# Designing a minibinder for a Microbacterium TUDOR domain protein

The target, a hypervirulence associated TUDOR domain-containing protein from Microbacterium: MSKDNRPIEIGDRFETEDDRDAGRVVEVIEVVSGPRYAGDPKGSIFRTVTEASPKNPQAVGNVQRVSERTLRGKYVRVSR

The starting binder, 74 residues long: GPAGYFGNQEIYMRIKRSFREFARENRRLVLEYARNGRNRARIVESASRRYGFPAANIERFVEIHRLRWLRELA

Computed backbone of the complex, before any changes:
């Protein structure tokens, strides 16, 4: 199990581990909020833009909100 | 596709690379946009004309990445 303790920052890129969206990459464009309380299981909330989506090219440029839990648990941080 | 959609990764990444160059060369103009929203129309028109992208694509790209410039150029 790989640990990546570095804080998530604007500009960080994440690739999905979901085979249904294989090759999808999102980039963090905003920190929407920090954790709502100490121990919040979701952590911070980010806004991301889809920059690669081979299975659904029309999604490139879409913006979505994504929790820290999801980025750390369902994606892999990749090089900028 | 509809105005403002990039259509695919290649077009999006070409805009991203081109705008990184634009921002370095027009640092003050882009920082003022990032800080207070000024110069948006001028940036869109100038980058669109220089690199040959539809203005709607540039408009969406700069809105998406507005806060990034505070981190990268300041």
């Amino acid at each position: 199990m790989s640990k990546d303790n570095r804080p998530i920052e604007i500009g960080d890129r994440f690739e999905t581990e979901d085979d249904r969206d294989a090759g999808r990459v999102v980039e963090v464009i905003e920190v929407v909020s920090g954790p709502r309380y100490a121990g919040d299981p979701k952590g911070s909330i980010f806004r991301t833009v889809t920059e690669a989506s081979p299975k659904n090219p029309q999604a490139v440029g879409n913006v979505q909100r994504v929790s820290e839990r999801t980025l750390r648990g369902k994606y892999v941080r990749v090089s900028r | 596709g509809p105005a403002g959609y990039f259509g695919n990764q290649e077009i999006y990444m070409r805009i991203k690379r081109s705008f990184r160059e634009f921002a370095r060369e027009n640092r003050r103009l882009v920082l003022e946009y990032a800080r207070n929203g000024r110069n948006r129309a001028r940036i869109v028109e100038s980058a669109s004309r220089r690199y040959g992208f539809p203005a709607a694509n540039i408009e969406r790209f700069v809105e998406i990445h507005r806060l990034r410039w505070l981190r990268e150029l300041a």

The site lies across the target's strands and neighbouring loops. It mixes nonpolar residues (Ile10, Ile29, Val49, Val60, Val63) with charged ones (Arg13, Glu27, Glu30, Glu51), and the binder meets it with an N-terminal loop and helices 1 and 4. All structures and binding effects here are computed, not measured.

Each step makes substitutions in the binder and compares the result with the template, the best design so far.

## I15V

Ile15, in binder helix 1, has no lasting contact with the target. Which is predicted to bind more tightly, I15V or the template?

Neither; they look equivalent. Valine makes no lasting contact either, so losing a methyl group here seems to matter little. The template keeps Ile15.

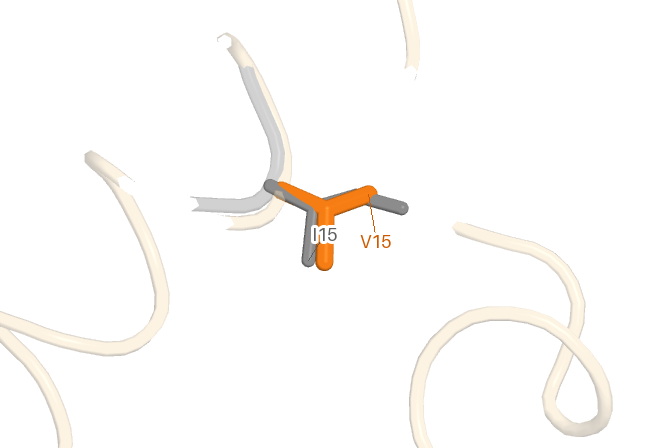
I15V, with no target residue near enough to draw; close-ups show old side chains in gray, new ones in orange and target residues in blue. Dashes in these pictures mark polar contacts in a single prediction; only those that persist from model to model count as bonds in the text.

## R40L

The binder's Arg40, in helix 3, also makes no regular contact. What does R40L do to recognition of the target?

Predicted recognition improves, and Leu40 joins the template. It does not engage the target either, so the contacts leave the gain unexplained.

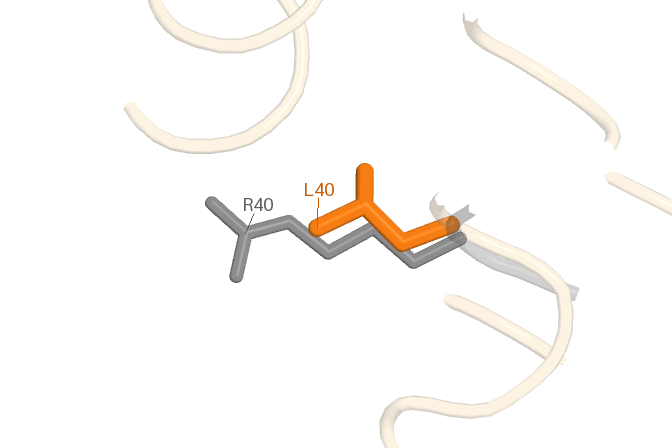
R40L, with no target residue within drawing range.

## K16R + E72D

Lys16, in binder helix 1, forms salt bridges with the target's Glu27 and Glu51, close to its like-charged Arg13. Glu72, in helix 4, pairs with target Arg80. Does K16R + E72D improve affinity?

No, predicted affinity drops sharply, and no reliable bound structure emerges. Both substitutions preserve charge, so side-chain length or shape may matter, though at which position is unclear. Neither is kept.

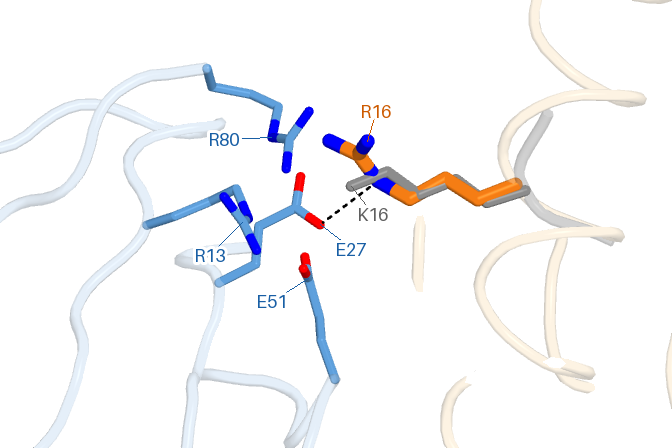
K16R with target Arg13, Glu27, Glu51 and Arg80.

## Y5R + G7A + Y33F + E45R

In the binder's opening loop, Tyr5 rests against target Gln58 and Gly7 grazes target Pro57. Tyr33 and Glu45, in helices 2 and 3, have no stable contacts. Does this set leave binding intact?

Yes, and modelled binding improves, so all four enter the template. Arg5 only brushes Gln58, and the others make no lasting contact. The interface offers no clear explanation, and no single substitution can take the credit.

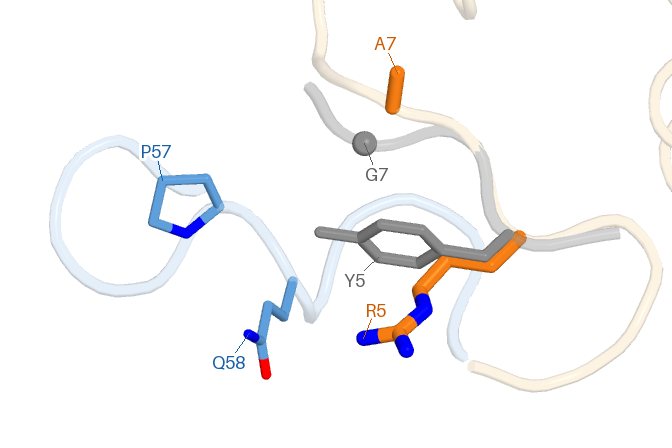
Y5R and G7A beside target Pro57 and Gln58.

## F6Y + R60N

The binder's loop residue Phe6 lies against target Val60 and Gly61, while its Arg60, in helix 4, hydrogen-bonds to the Gly61 backbone. How does F6Y + R60N affect the favourability of binding?

The computed favourability goes down, and the template stands. Tyr6 preserves the packing, but Asn60 loses the hydrogen bond, and binder Ile64 loses contact with target Ile29. Asparagine is probably too short, although the added hydroxyl at position 6 could also contribute.

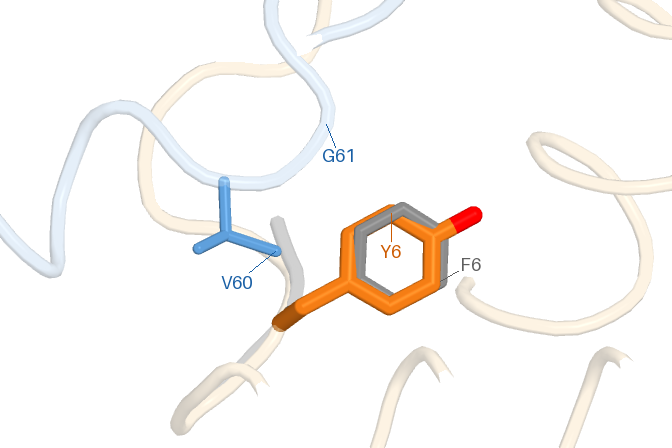
F6Y against target Val60 and Gly61.

## F6N

Now Phe6 alone changes, trading the ring that covers target Val60 and Gly61 for a small amide. Which should bind more tightly, F6N or the template?

The template, by a wide predicted margin. Asn6 merely grazes target Pro54, and the pose shifts: binder Asn8 reaches the target's Val60 and Pro57 backbone, Tyr12 meets target Val49, and Ile64 leaves target Ile29. The new contacts apparently cannot replace a ring covering that nonpolar patch.

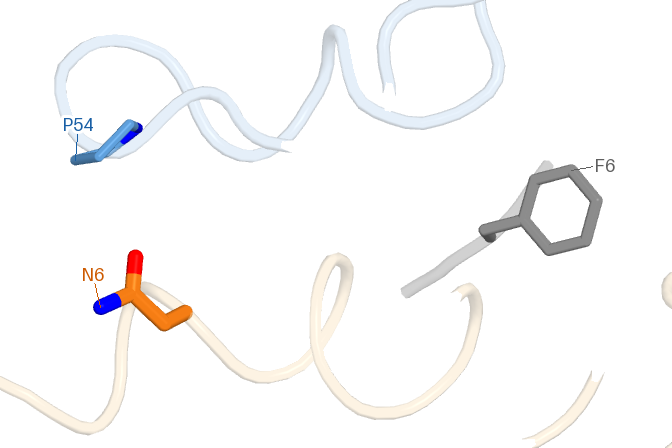
F6N near target Pro54, with the old binder laid onto the new pose.

## N8E + I64K + H65Y + R71K

The binder's Asn8 skims target Val60. In helix 4, Ile64 packs against target Ile29, Val49 and Gly61; His65 lightly touches Glu27, Ile29 and Val49; and Arg71 pairs with Glu9 while leaning on Ile10. What happens to recognition?

Predicted recognition suffers badly, with no dependable pose, and the set is dropped. Placing a charged lysine on a nonpolar patch is a plausible cause, but it is not tested alone.

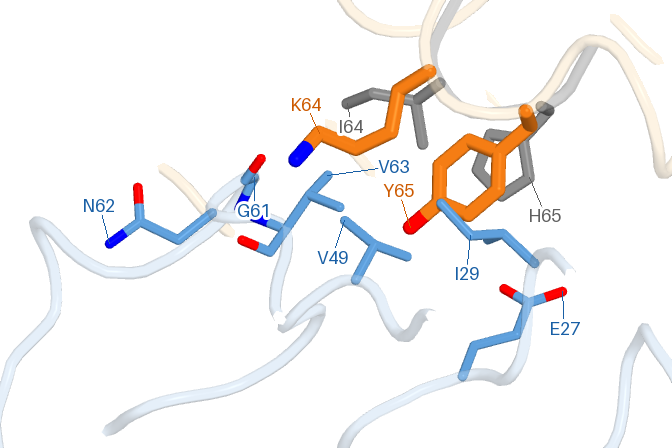
I64K and H65Y, overlaid on the template's pose, near target Glu27, Ile29, Val49, Gly61 and Val63.

## R28E + E32A + S48A + L67A

The binder's Arg28 and Glu32 (helix 2) and Ser48 (helix 3) have no regular target partners. Leu67, in helix 4, lies against target Glu30. Do these substitutions raise affinity?

No, computed affinity falls steeply and the complex becomes uncertain. Lost leucine packing may contribute, as may changes within the binder's own helices. The template stays.

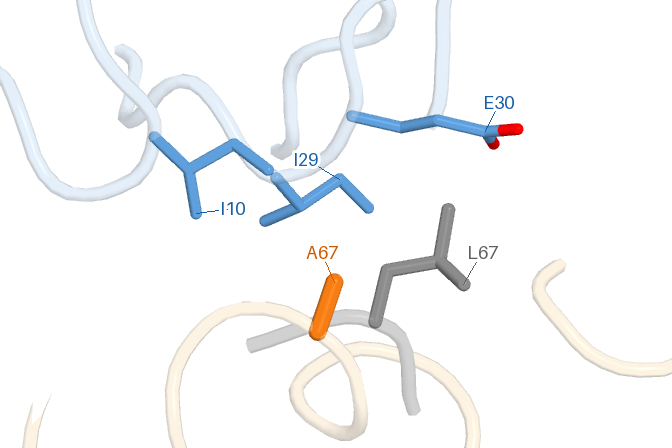
L67A beside target Ile10, Ile29 and Glu30.

## M13Y + I64L

The binder's Met13, in helix 1, only just reaches target Glu51, while Ile64 sits on target Ile29, Val49 and Gly61. Does binding survive M13Y + I64L?

Yes, and it is predicted to improve; this becomes the template. Tyr13 hydrogen-bonds to the target's Arg13 and Glu51 and packs against Glu51 and Ala52. Leu64 packs only against Val49, and binder Gln9 gains a hydrogen bond to the target's Ser53 backbone. Tyrosine's ring and hydroxyl seem well suited to this partly polar spot, though the two substitutions share the result.

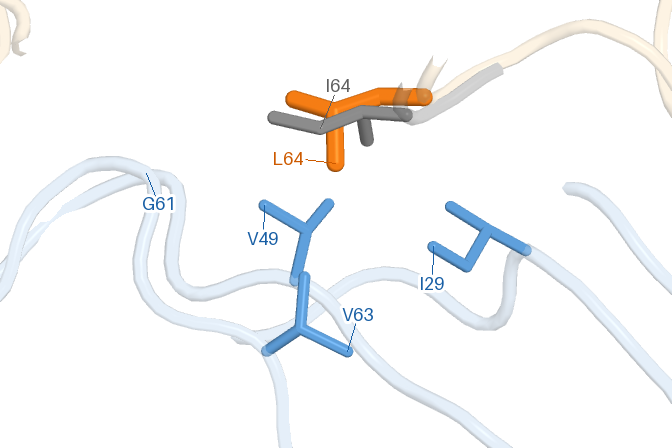
I64L among target Ile29, Val49, Gly61 and Val63.

## R5N + N8F + Q9H + K16Y

In this template, Arg5 hydrogen-bonds to the target's Gln58 backbone, Asn8 brushes target Val60, and Gln9 engages target Ala52 and Ser53. Lys16 bridges target Glu27 and Glu51. How does the favourability of binding respond?

It falls a long way in the prediction, which finds no convincing pose. Tyrosine cannot supply lysine's charge, and the backbone hydrogen bonds are also at risk, so several causes are possible. Nothing carries forward.

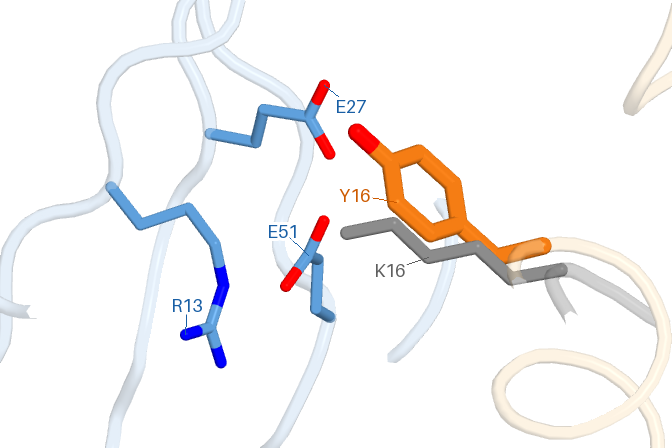
K16Y, overlaid on the template's pose, with target Arg13, Glu27 and Glu51.

## R5S + K16V + L64H + L67K

Besides Arg5's bond to target Gln58 and Lys16's salt bridges, this step alters Leu64, on target Val49, and Leu67, now on target Ile10 and Glu30. Which binds more tightly, variant or template?

The template is predicted to, by far; the variant has no trustworthy pose. It removes a charge facing glutamates and makes packing residues polar, and either could be costly.

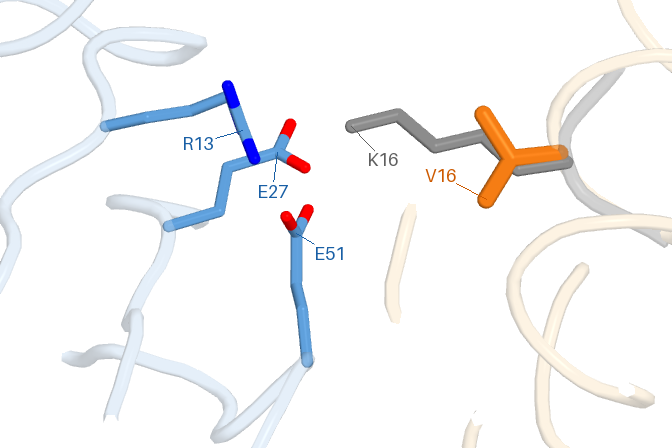
K16V, overlaid on the template's pose, facing target Arg13, Glu27 and Glu51.

## L67A

Here only Leu67 changes, the binder residue spanning target Ile10 and Glu30. What is the effect on recognition?

Modelled recognition suffers, so leucine stays. Ala67 still touches Glu30 but no longer Ile10, suggesting that leucine's reach matters. Binder Arg68 also moves away from the like-charged target Arg80, which evidently does not compensate.

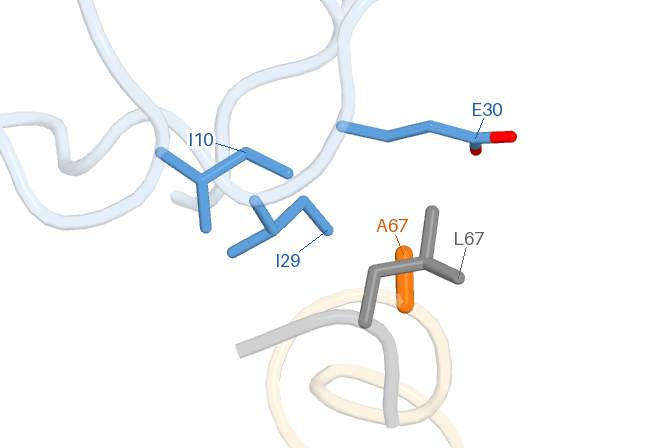
L67A with target Ile10, Ile29 and Glu30.

## N8I + H65M + R71L + E72Q

The binder's Asn8, His65 and Glu72 make glancing contacts, with target Val60, the Glu27–Ile29–Val49 patch and Arg80 respectively. Arg71 pairs with target Glu9 and rests on Ile10, near Arg80. Does this set improve affinity?

No, expected affinity drops heavily, without a credible pose, and the template holds. Leucine cannot form Arg71's salt bridge, but the other substitutions may matter as much.

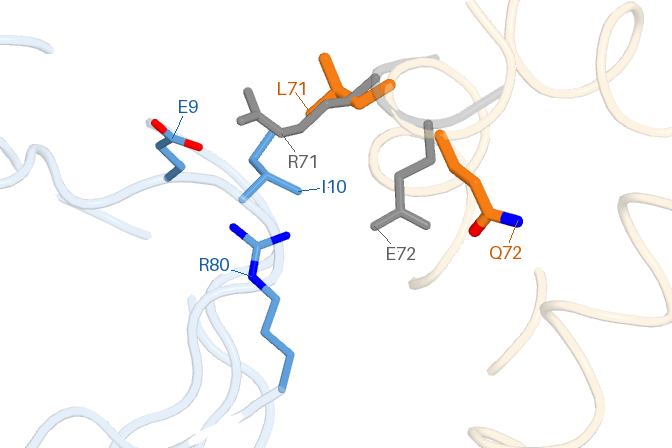
R71L and E72Q, overlaid on the template's pose, near target Glu9, Ile10 and Arg80.

## R68K

Arg68, in binder helix 4, lies against target Ile10 and forms a salt bridge with Glu27, close to the positive Arg80. Does R68K leave binding intact?

No, it severely impairs predicted binding, leaving no reliable pose. Charge alone is evidently not enough: arginine's longer reach and flat guanidinium group may let it pack and pair at once. Arg68 stays.

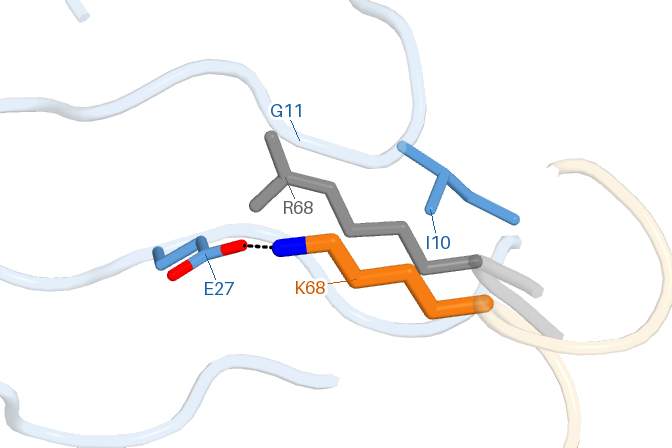
R68K with target Ile10, Gly11 and Glu27.

## R5N + K16Q + L64M + R68A

On the target, Arg5 holds the Gln58 backbone, Leu64 covers Val49, and Lys16 and Arg68 both pair with Glu27. What becomes of the favourability of binding?

By computation it plunges, and the binder's placement is uncertain. Glu27 is left without its positive partners, a likely but unisolated cause. The set is discarded.

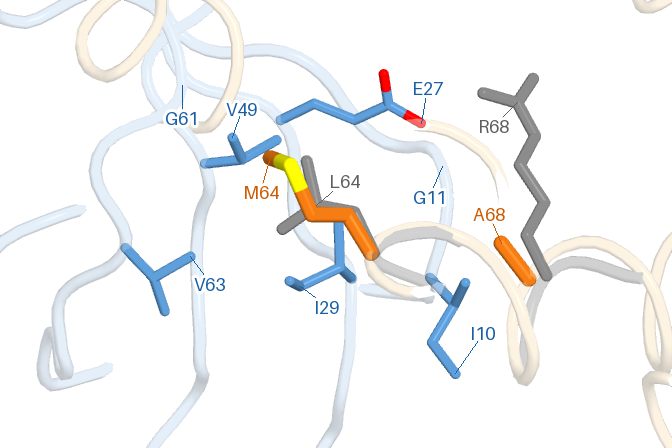
R68A and L64M, overlaid on the template's pose, near target Ile10, Glu27, Ile29 and Val49.

## E72M

Glu72, near the binder's C-terminus, now only grazes target Arg80. Which is expected to bind more tightly, E72M or the template?

The template, by a large margin; the variant yields no dependable complex. So light a contact hardly explains this. Perhaps a precisely placed glutamate offsets the crowded positive charges of binder Arg68 and Arg71 and target Arg80.

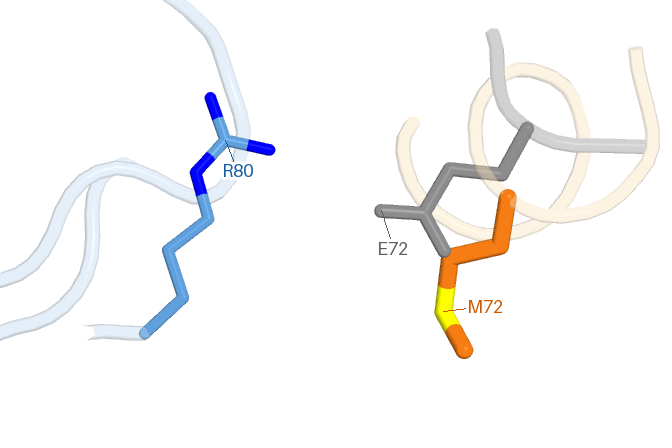
E72M, overlaid on the template's pose, beside target Arg80.

## Y13I + R68Q

The binder's Tyr13 hydrogen-bonds to target Arg13 and Glu51, and its Arg68 engages target Ile10 and Glu27. How does recognition fare with Y13I + R68Q?

It suffers greatly in the model, with no secure pose. Isoleucine's side chain cannot hydrogen-bond and glutamine has no charge, so either could be responsible. The template is unchanged.

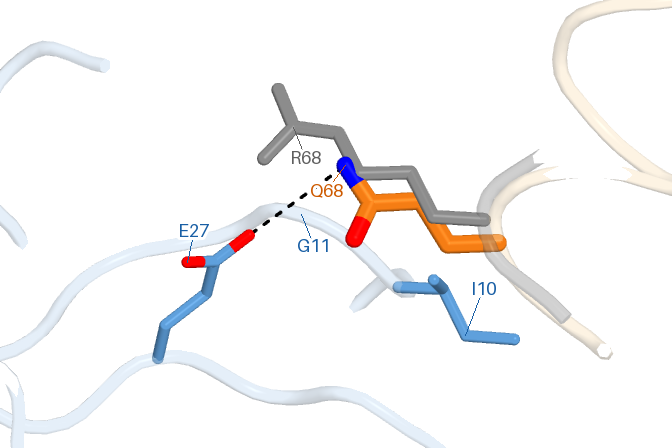
R68Q facing target Ile10, Gly11 and Glu27.

## R5Y + Q9R + Y13R + R68L

Arg5 and Gln9 bond to the target backbone at Gln58 and Ser53, Tyr13 meets target Arg13, Glu51 and Ala52, and Arg68 meets target Ile10 and Glu27. Does this combination improve affinity?

No, predicted affinity is far lower and the pose is unresolved. The new arginine at 13 may repel the target's Arg13, and losing Arg68 is already suspect. None of these is adopted.

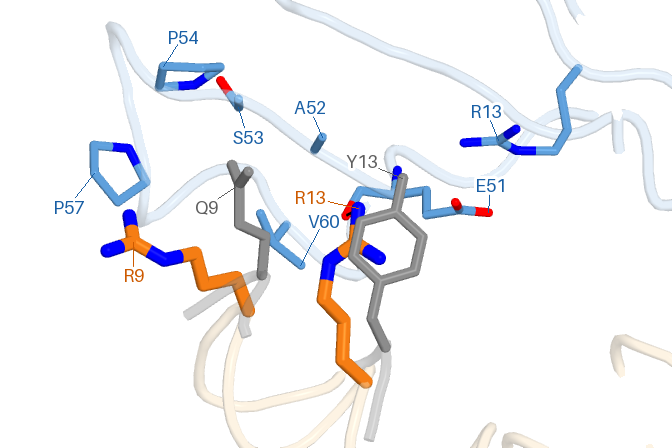
Y13R and Q9R near target Arg13, Glu51, Ala52, Ser53 and Pro54.

## Y13H + L64I

This step puts a smaller ring in place of Tyr13, the partner of target Arg13, Glu51 and Ala52, and returns Leu64, on target Val49, to isoleucine. Is binding left intact?

No, modelled binding is much weaker, and the template remains. His13 packs against Glu51 and bonds to its backbone, but loses Arg13 and Ala52. Ile64 spreads over target Ile29, Val49, Gly61 and Val63, so broader contact does not guarantee a gain. Since earlier templates carry Ile64, histidine is the likelier cause, though this is not isolated.

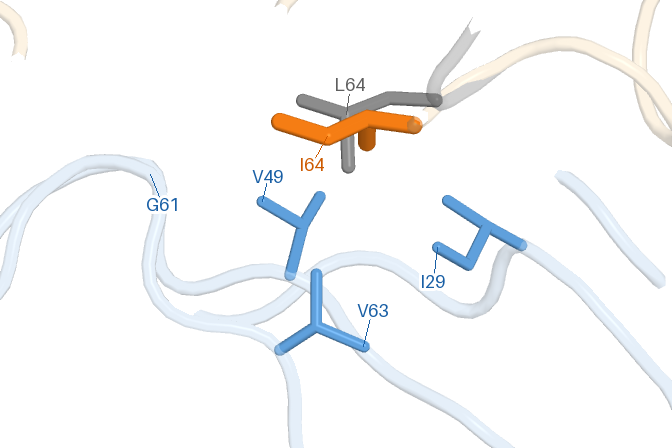
L64I among target Ile29, Val49, Gly61 and Val63.

## What this target wants from a binder

The best design carries Y5R + G7A + Y13's replacement of methionine (M13Y) + Y33F + R40L + E45R + I64L. It is predicted to bind far better than the starting binder, with a confidently modelled interface.

Its sequence: GPAGRFANQEIYYRIKRSFREFARENRRLVLEFARNGRNLARIVRSASRRYGFPAANIERFVELHRLRWLRELA

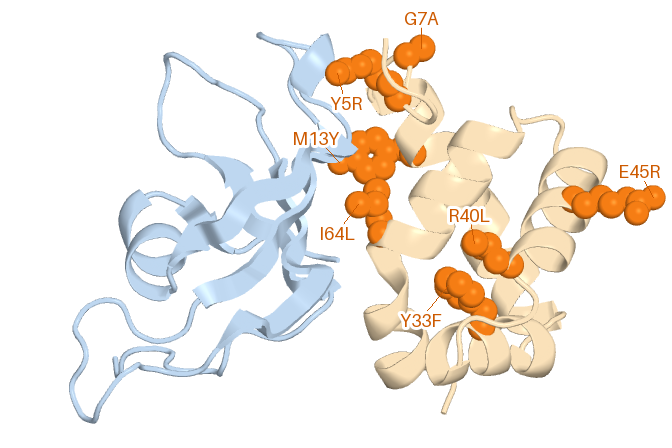
The final complex, with the target in pale blue, the binder in pale orange and side chains that differ from the start as orange spheres.

In the opening loop and helix 1, the predictions favor an aromatic ring at 6 over target Val60 and Gly61, with Tyr12 packing nearby. They favor tyrosine at 13, reaching target Arg13 and Glu51, and lysine at 16, between target Glu27 and Glu51. Arg5, Gln9 and, from helix 4, Arg60 add hydrogen bonds to the target backbone.

Along helix 4, they favor leucines at 64 and 67 for packing on target Val49 and Ile10, arginines at 68 and 71 for target Glu27 and Glu9, and glutamate at 72. Single substitutions support Phe6, Leu67, Arg68 and Glu72, as well as Leu40 away from the interface; the other preferences rest on contacts and combined changes.

The predictions argue against shrinking the packing residues or making them polar, and against stripping the positive charges that face the target's glutamates. They also warn against assuming that a like-charged replacement is equivalent, or that a residue with little contact is free to change.